# Reading a Binding Site on TrmB, One Substitution at a Time

Y57 is the most distinctive residue of this site: a tyrosine on a helix of the target, TrmB, a sugar-specific transcriptional regulator from Halobacteria. Around it lie basic residues (R26, K52, K53, R64), acidic ones (E65, E74) and a greasy one, L54. The binder is an antibody Fv with two chains, VH and VL, each numbered sequentially from its first residue.

Target, TrmB (possibly one domain of it): MQRPIQSNSPSGTGLSTMPADLESPRAKLVYLYLSTQGDASITDLQNGLEMKKLSLYSILGTLRERGLVDQDAERYRIA

Starting design, VH and VL: VH: EVQLVQSGPELKKPGASVKVSCKASGYTSTYFVANWVRQAPGQGLEWMGWIVSDPIDITYADDFKGRFVFSLDTSVSTAYLQISSLKAEDTAVYYCERIDEDNNWGQGTLVTVSS VL: DIQVTQSPSSLSASVGDRVTITCITSTDVSGDWNWYQQKPGKVPKLLISGDSDLQPGVPSRFSGSGSGTDFTLTISSLQPEDVATYYCLQLGDGDLTFGQGTKVEIK

Predicted structure:
């Protein structure tokens, strides 16, 4: 379902390209999930990826600091 | 590189309060995720809880619900741990651990509670 | 309340030996574990995050694995600089628990 994706993702295919220097497999998985789902809450990520909150907070923190993910209220999305 | 610098050692009497700071130097983001970890002299590590800045999530381990309060001042990238009604068994080194790809620990703050 | 039992509490091994440290939980948690190293007089250092994500700069002789209630840190060939106390941290949803620690020494 592509209509829920009202994202400001980079142009092209409507999916963001994974950064080449993102080395952690779990960080790649979070990035890919957000690229395909549009946005997600922490709970969505926990359920969709079966990852614990601390791991997700750590990964999302790193992704935000690198400018790869934005957050609006309780939702994370590709920047 | 981000470094975590904690406030200096504290000597307190039972019943007093203490506030430990943990400042992330070289870091300008408003996003802050940290564990607080305690280590009593000669003992193992003990998870006290975490603080997440945005959206705010402050979670305490069961043994630390009550007298222990985490807070954050994002304008100065500093997390705080306040301990009230200090007891002798609160004597420990208190660490902040920033949770990200690089994972950094503060140098620890020794709090000594002695009558 | 999840209980974590880390074993052994201490061990002594020769340089080059394979060393195994195990953490066991009281309940089956699908899980994420962190492993930490604390050298004498130093602050702890994260070695492995989640199941098996080796942190930057950590030698490849360190690895983590596990399933169900049983999680293991392995040092494939013990080196003198690995003398330390090692801790697991079980990652629950808001209830994290450290193991009691394993002191590793060289014979």
């Amino acid at each position: 379902m592509q209509r829920p994706i009202q994202s400001n993702s980079p142009s092209g295919t409507g999916l963001s390209t994974m950064p080449a220097d993102l080395e952690s497999p779990r960080a790649k998985l979070v990035y890919l999930y957000l690229s395909t789902q549009g946005d997600a809450s922490i709970t969505d990520l926990q359920n969709g990826l079966e990852m614990k909150k601390l791991s997700l907070y750590s990964i999302l923190g790193t992704l935000r600091e690198r400018g790869l993910v934005d957050q609006d209220a309780e939702r994370y999305r590709i920047a | 590189e981000v470094q975590l610098v904690q406030s200096g050692p504290e000597l307190k009497k039972p019943g007093a309060s203490v506030k430990v700071s943990c400042k992330a130097s070289g870091y300008t983001s408003t996003y802050f995720v940290a564990n607080w970890v305690r280590q009593a002299p000669g003992q193992g590590l003990e998870w006290m809880g975490w603080i997440v800045s945005d959206p705010i999530d402050i979670t305490y381990a069961d043994d630390f619900k009550g007298r222990f309060v985490f807070s954050l001042d994002t304008s100065v990238s500093t997390a705080y741990l306040q301990i009230s009604s200090l007891k002798a068994e609160d004597t420990a080194v208190y660490y902040c651990e920033r949770i990200d790809e690089d994972n950094n620990w503060g140098q620890g703050t020794l709090v000594t509670v002695s009558s | 309340d999840i209980q974590v039992t880390q074993s052994p509490s201490s061990l002594s091994a020769s340089v080059g030996d394979r060393v195994t440290i195990t953490c066991i939980t009281s309940t089956d948690v699908s899980g994420d574990w962190n492993w930490y190293q604390q050298k004498p007089g130093k602050v702890p250092k994260l070695l492995i995050s989640g199941d098996s994500d080796l942190q930057p700069g950590v030698p490849s002789r360190f690895s983590g694995s596990g399933s169900g209630t049983d999680f293991t840190l392995t040092i494939s060939s013990l080196q003198p600089e690995d003398v330390a106390t090692y801790y697991c941290l079980q990652l629950g949803d808001g209830d994290l628990t450290f193991g009691q620690g394993t002191k590793v020494e060289i014979k």

In the starting model, VH V33, W50, V52 and D57 all meet target Y57. VL D32 and D53 form salt bridges with target R26, and VL D93 hydrogen-bonds to target Q46 and to the backbone of K53. VH D54 pairs with target R64, while VH R98 pairs with target E65.

Structures and binding outcomes here are all model predictions, so experiments could tell a different story. Each variant is built on the current lead, the design with the best predicted binding up to that point.

## 1. VH V52K and VL S30Y

The first variant combines V52K in CDR-H2 with S30Y in CDR-L1. It is predicted to destabilize the complex strongly, so the starting design remains the current lead. VH V52 rests against target Y57, while VL S30 only comes near target K52. The model finds no trustworthy placement for the variant, so its new contacts can't be read. A likely factor is that lysine puts a charge where a small greasy side chain met an aromatic ring.

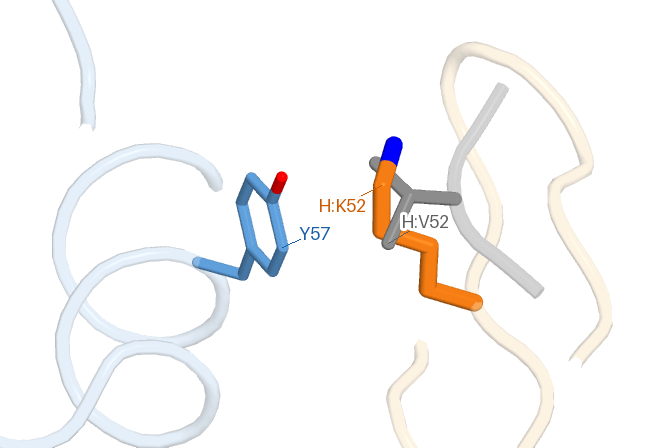
Close-up of VH V52K beside target Y57, with the old side chain in gray, the new one in orange and target residues in blue. Throughout, dashed lines are the polar contacts of just the one model drawn; the text counts only contacts that most of the models share.

## 2. VH Y27D and VL L91F

Next come Y27D in CDR-H1 and L91F in CDR-L3. Computed binding goes down, and neither substitution is kept. VH Y27 sits at the edge of target E65, and VL L91 lies against target K52. With no reliable pose for the variant, the cause stays open, though an aspartate near E65 would bring two negative charges together.

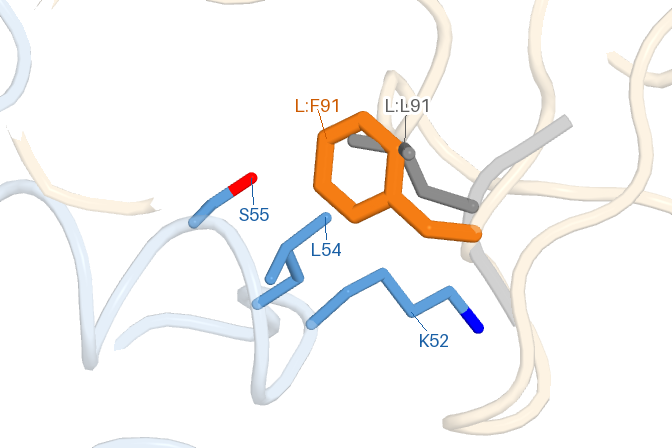
Close-up of VL L91F, laid onto the earlier design's pose, with target K52, L54 and S55.

## 3. VH P55H and VL L96M

This variant pairs P55H in CDR-H2 with L96M in CDR-L3. The predicted effect is negative, and the current lead stands. VH P55 makes only marginal contact with target Q71, A73 and Y76, whereas VL L96 nestles against target L54. Methionine is greasy too, and the variant's pose is uncertain, so the contacts don't explain the drop.

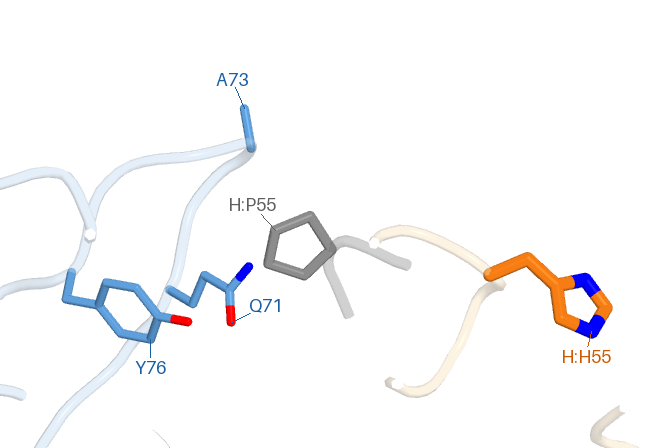
Close-up of VH P55H, laid onto the earlier design's pose, with target Q71, A73 and Y76.

## 4. VL D32E and VL D53E

Both substitutions fall in VL: D32E in CDR-L1 and D53E in CDR-L2. Together they are predicted to stabilize the complex by a large margin, and both are carried forward in a new current lead. E32 keeps the salt bridge to target R26, the contact with K52 and the hydrogen bond to S55, and adds a hydrogen bond to the backbone of K52. E53 keeps its own salt bridge to R26 and adds hydrogen bonds to target S24 and to the backbone of R26, plus contact with P25. Nearby, VL S49 now hydrogen-bonds to R26. Glutamate has the same charge as aspartate on a longer side chain, which probably helps it reach more of the target. The two substitutions are not tested apart.

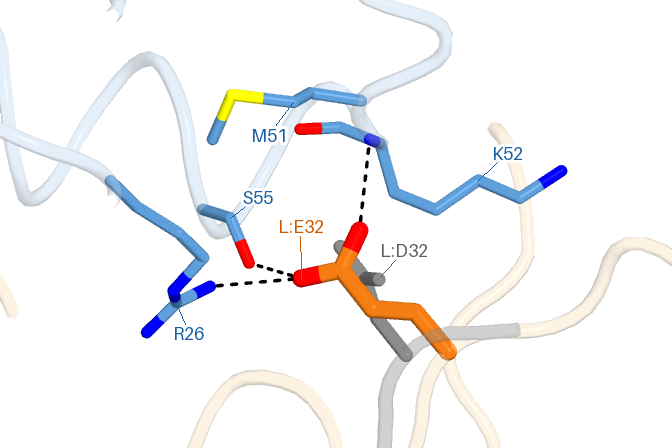
Close-up of VL D32E with target R26, M51, K52 and S55.

## 5. VH W50D and VL L91Y

Here W50D in CDR-H2 joins L91Y in CDR-L3. The variant is much less likely to bind, by the model, and the current lead is unchanged. VH W50 spreads over target K53, L54 and Y57, and VL L91 touches K52 and L54. No dependable pose emerges for the variant. Swapping a large aromatic for a small charged side chain plausibly costs greasy contact with L54 and Y57, but the pairing hides how much each substitution contributes.

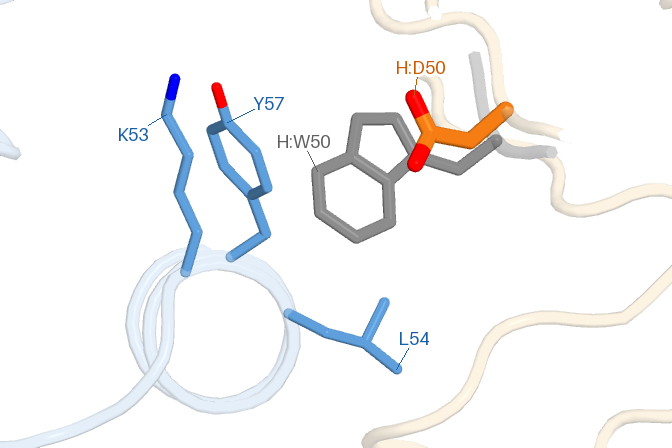
Close-up of VH W50D, laid onto the earlier design's pose, with target K53, L54 and Y57.

## 6. VL S49A and VL E53K

S49A lies in the VL framework, and E53K reverses the charge at a CDR-L2 position. This pair is expected to hurt binding, and both substitutions are dropped. A49 loses the hydrogen bond to target R26. K53 gives up the salt bridge and every other contact with R26, keeping only a loose approach to target S24. New hydrogen bonds from the VL V29 backbone to K52, and from VL D93 to the backbone of K53, don't make up for this in the prediction. Lysine and R26 are both positive, so repulsion is a reasonable inference.

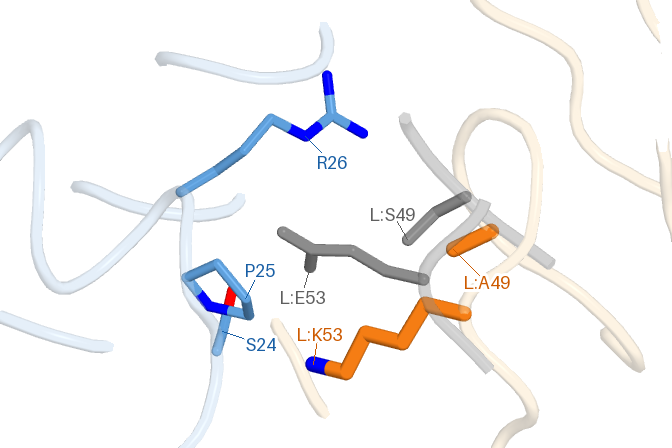
Close-up of VL E53K and VL S49A with target S24, P25 and R26.

## 7. VH P55E and VL G92N

This variant carries P55E in CDR-H2 and G92N in CDR-L3. Computed binding falls, and the current lead holds. VH P55 touches target A73 and E74, but E55 has no lasting contact, perhaps because it shares a negative charge with E74. VL N92 stays as loosely placed near target K52 as G92 was. Elsewhere, VH D54 loses its salt bridge to R64 and its backbone hydrogen bond to Q71, and VL L91 leaves L54. VH Y31, V33 and I56 pick up contacts with Q71, Y57 and E74 respectively.

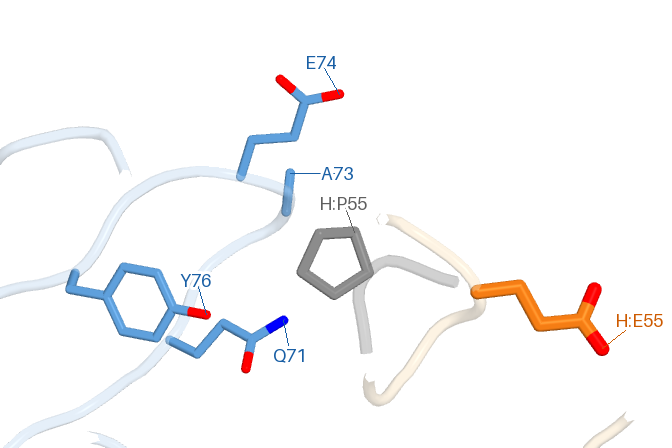
Close-up of VH P55E with target Q71, A73, E74 and Y76.

## 8. VH D100A, VL D51G and VL G92V

Three substitutions arrive together: D100A in CDR-H3, D51G in CDR-L2 and G92V in CDR-L3. The predicted effect is clearly positive, and all three join the current lead. VH D100 hovers near target S58, T62 and E65, while A100 makes a backbone hydrogen bond to S58. VL V92 now rests on target K52, which G92 hardly reached. VL residue 51 has no steady contact before or after. VH V33 regains Y57, VL E53 settles against S24, and VL D93 bonds to the backbone of K53. Removing a negative charge near E65 may contribute, but no variant isolates it.

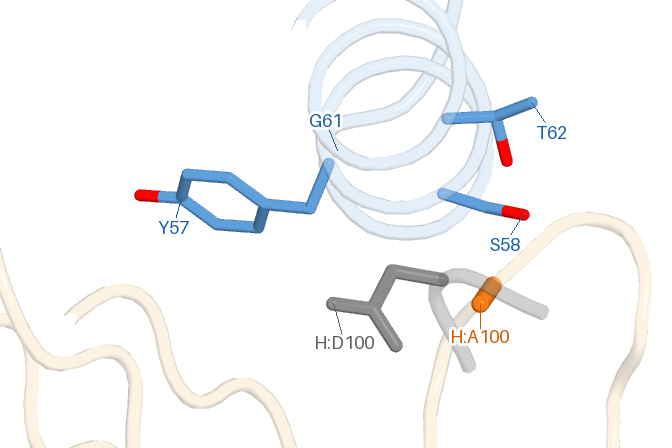
Close-up of VH D100A with target Y57, S58, G61 and T62.

## 9. VH Y31F, VH P55N and VL G50I

Y31F in CDR-H1, P55N in CDR-H2 and G50I in CDR-L2 form the next variant. It is predicted to destabilize the complex, and none of the three is kept. VH Y31 lies against target G61 and R64, but F31 finds no stable partner. N55 loses contact with E74. VL I50 does gain contact with R26 and S55, and VH F32 newly meets Y57, L60 and G61. Against that, VH D54 loses its hydrogen bond to Q71, and VL E32 and S49 lose their polar links to R26. Those polar losses may outweigh the greasy gains.

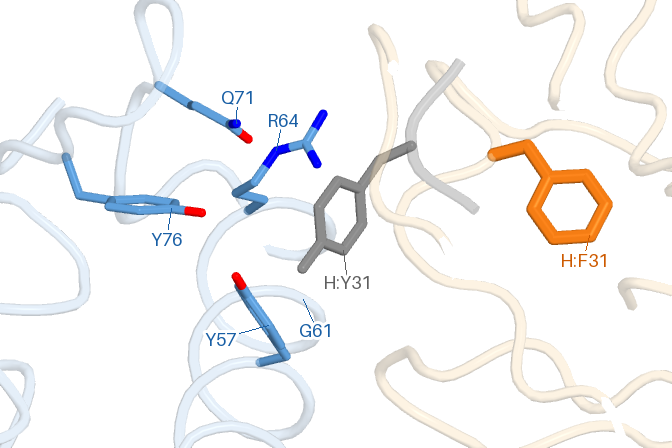
Close-up of VH Y31F with target Y57, G61, R64, Q71 and Y76.

## 10. VH Y27R, VL E32K and VL D93G

This variant combines Y27R in CDR-H1, E32K in CDR-L1 and D93G in CDR-L3. Computed binding drops sharply, and the current lead stays in place. VH Y27 touches target E65. VL E32 holds R26, K52 and S55, and VL D93 holds Q46 and K53. The model has no firm pose for the variant. Two acids facing a basic patch are lost, one of them replaced by a positive lysine, which probably weakens the charge match. The share owed to Y27R is unknown.

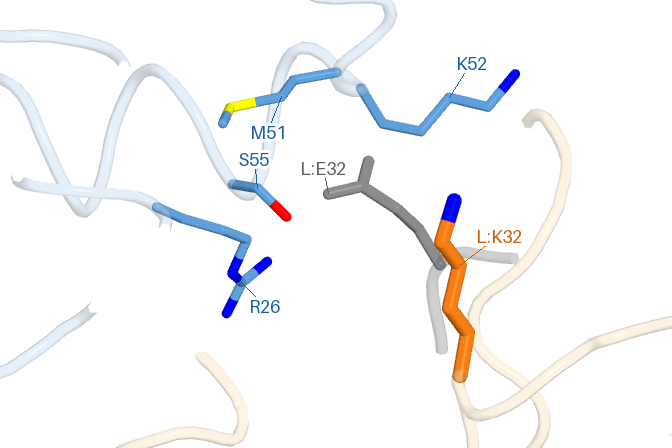
Close-up of VL E32K with target R26, M51, K52 and S55.

## 11. VL G50R and VL D93T

Both changes are in VL: G50R in CDR-L2 and D93T in CDR-L3. The variant is far less likely to bind, by the model, so neither is adopted. G50 has only slight contact with target R26, while D93 hydrogen-bonds to Q46 and the backbone of K53 and rests against K53. The variant's placement is too uncertain to read. Threonine is polar but uncharged, so it can't match the positive charge of K53 as aspartate does; arginine near R26 could also do harm.

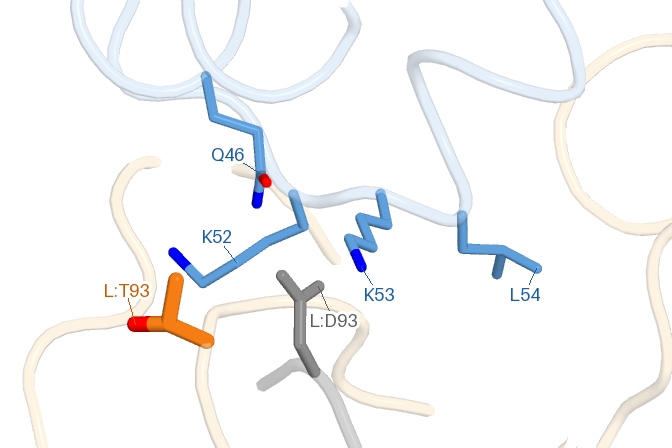
Close-up of VL D93T, laid onto the earlier design's pose, with target Q46, K52, K53 and L54.

## 12. VH V52R and VL E53K

V52R in CDR-H2 is tried alongside E53K in CDR-L2. The pair is expected to hurt badly, and the current lead survives. VH V52 sits on target Y57. VL E53 is the busier residue, with a salt bridge to R26 and further contacts at S24 and P25. The new pose can't be trusted, but both substitutions add positive charge to a site already rich in it, a plausible source of repulsion.

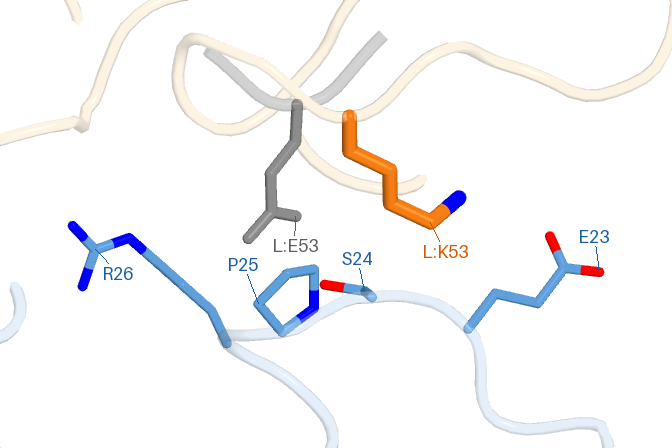
Close-up of VL E53K with target E23, S24, P25 and R26.

## 13. VH N35L and VL L91R

The next variant has N35L in CDR-H1 and L91R in CDR-L3. It is predicted to destabilize the complex severely, and both substitutions are discarded. VH N35 only grazes target L54, whereas VL L91 lies against K52 and L54. No clear pose results. Arginine beside K52 would set two positive charges close together, though N35L may matter as well.

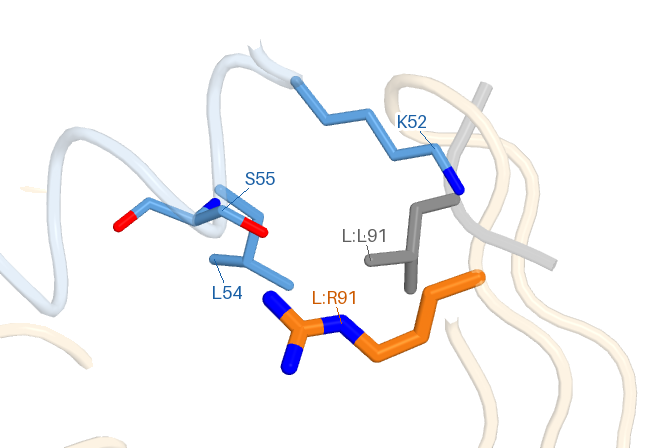
Close-up of VL L91R with target K52, L54 and S55.

## 14. VH Y27D and VL L89E

Y27D in CDR-H1 returns, now with L89E in CDR-L3. The predicted effect is strongly negative, and the current lead doesn't move. VH Y27 rests on target E65, and D27 has no steady contact, which fits repulsion between two acids. VL L89 is only a distant neighbor of L54, and E89 makes no stable contact either. VL D93 also loses its contact with the K53 side chain.

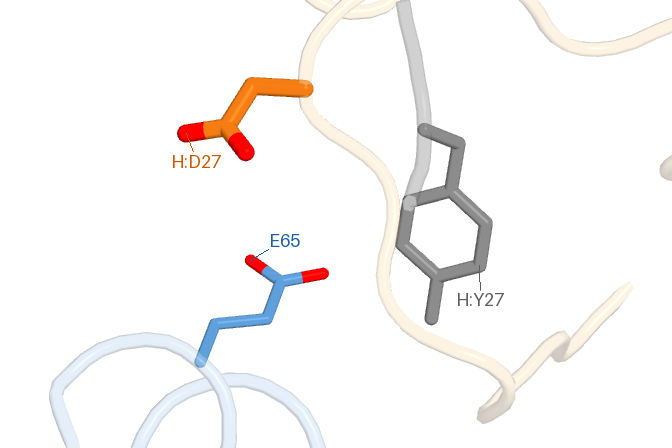
Close-up of VH Y27D with target E65.

## 15. VH Y31E and VH I99S

Y31E in CDR-H1 is paired with I99S in CDR-H3. Computed binding goes down steeply, and neither substitution is retained. On paper E31 looks busy: it forms a salt bridge with target R64, touches Q71 and hydrogen-bonds to Y76. S99, however, keeps only S58, where I99 also covered L54 and Y57. A small polar serine probably can't replace that greasy contact, and the new salt bridge doesn't compensate in the model.

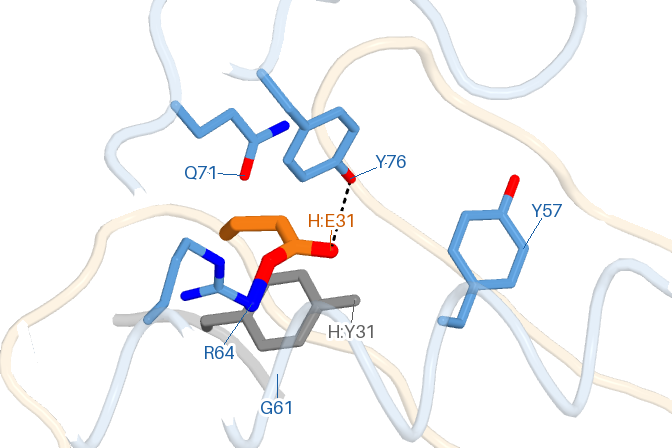
Close-up of VH Y31E with target Y57, G61, R64, Q71 and Y76.

## 16. VH S29F and VH E101L

This variant joins S29F in CDR-H1 to E101L in CDR-H3. It is predicted to stabilize the complex, and both substitutions enter the current lead. VH residue 29 has no steady target contact before or after. E101 touches target T62 and bonds to it through its backbone. L101 keeps both links and adds contact with S24 and I59 and a backbone hydrogen bond to S58. VH T28 gains hydrogen bonds to E65, and Y31 shifts from G61 toward E65, while the salt bridge from VH R98 to E65 disappears. Leucine's greasy side chain likely suits I59, but S29F is not tested separately.

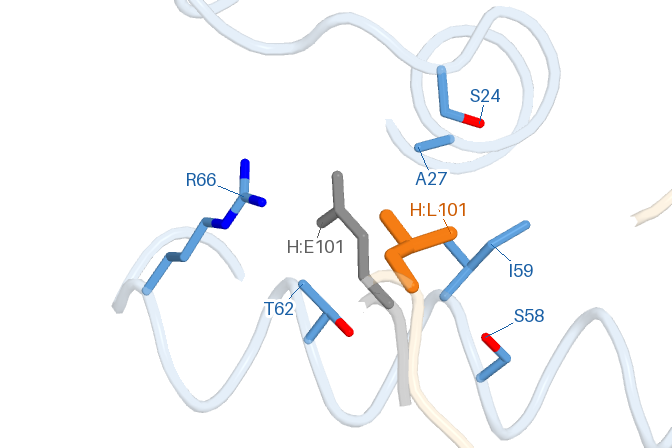
Close-up of VH E101L with target S24, A27, S58, I59, T62 and R66.

## 17. VH T28S and VH Y31E

T28S and Y31E sit close together in CDR-H1. The variant is much less likely to bind, by the model, and the current lead remains. S28 loses both hydrogen bonds to target E65. E31 forms a salt bridge with R64 but no longer touches E65, perhaps because both are negative. The whole pose shifts, and VH F32 lets go of G61, T62 and E65.

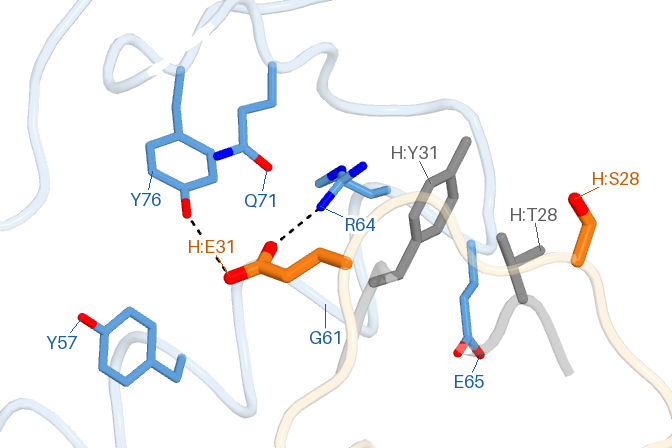
Close-up of VH Y31E and VH T28S with target Y57, G61, R64, E65, Q71 and Y76.

## The final design

The best design overall is the lead from variant 16. It carries VH S29F, D100A and E101L with VL D32E, D51G, D53E and G92V, and it is predicted to bind far better than the starting design.

Final design, VH and VL: VH: EVQLVQSGPELKKPGASVKVSCKASGYTFTYFVANWVRQAPGQGLEWMGWIVSDPIDITYADDFKGRFVFSLDTSVSTAYLQISSLKAEDTAVYYCERIALDNNWGQGTLVTVSS VL: DIQVTQSPSSLSASVGDRVTITCITSTDVSGEWNWYQQKPGKVPKLLISGGSELQPGVPSRFSGSGSGTDFTLTISSLQPEDVATYYCLQLVDGDLTFGQGTKVEIK

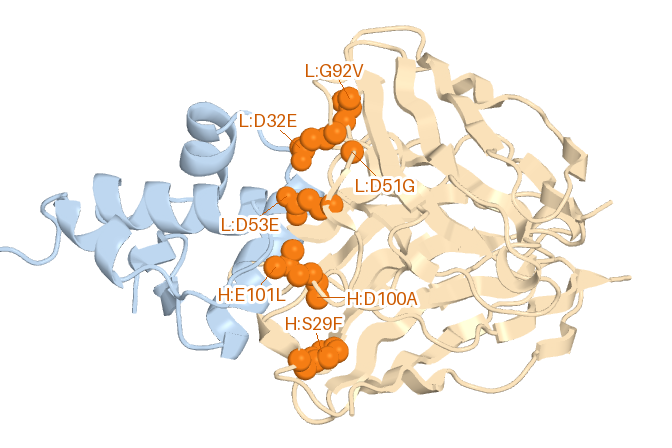
The whole final complex, with the target in pale blue, the binder in pale orange and side chains that differ from the start as orange spheres.

## What this target wants from a binder

The predictions favor acids in VL facing the target's basic patch. Glutamate at VL 32 and 53 engages R26, and aspartate at VL 93 engages Q46 and K53. Every variant that removes one of these acids is predicted to bind worse, though always with another substitution present.

Around Y57 and L54, they favor greasy or aromatic side chains: tryptophan at VH 50, valine at VH 52, isoleucine at VH 99, and leucine at VL 91 and 96. At VL 91, phenylalanine, tyrosine and arginine all appear in losing pairs, so size may matter as well as charge. Leucine at VH 101 appears to suit the area around I59 and T62.

Tyrosine is favored at VH 31, where phenylalanine and glutamate both coincide with losses, and at VH 27, where aspartate and arginine do. Proline at VH 55 outlasts histidine, glutamate and asparagine, though its contacts are modest.

What to avoid, by these predictions, is added positive charge near R26, K52 and K53, and added negative charge near E65 and E74. A new salt bridge is no guarantee either: glutamate at VH 31 gains one with R64 twice, and both variants fall well short. Because every variant combines substitutions, these are leanings rather than proofs for single residues.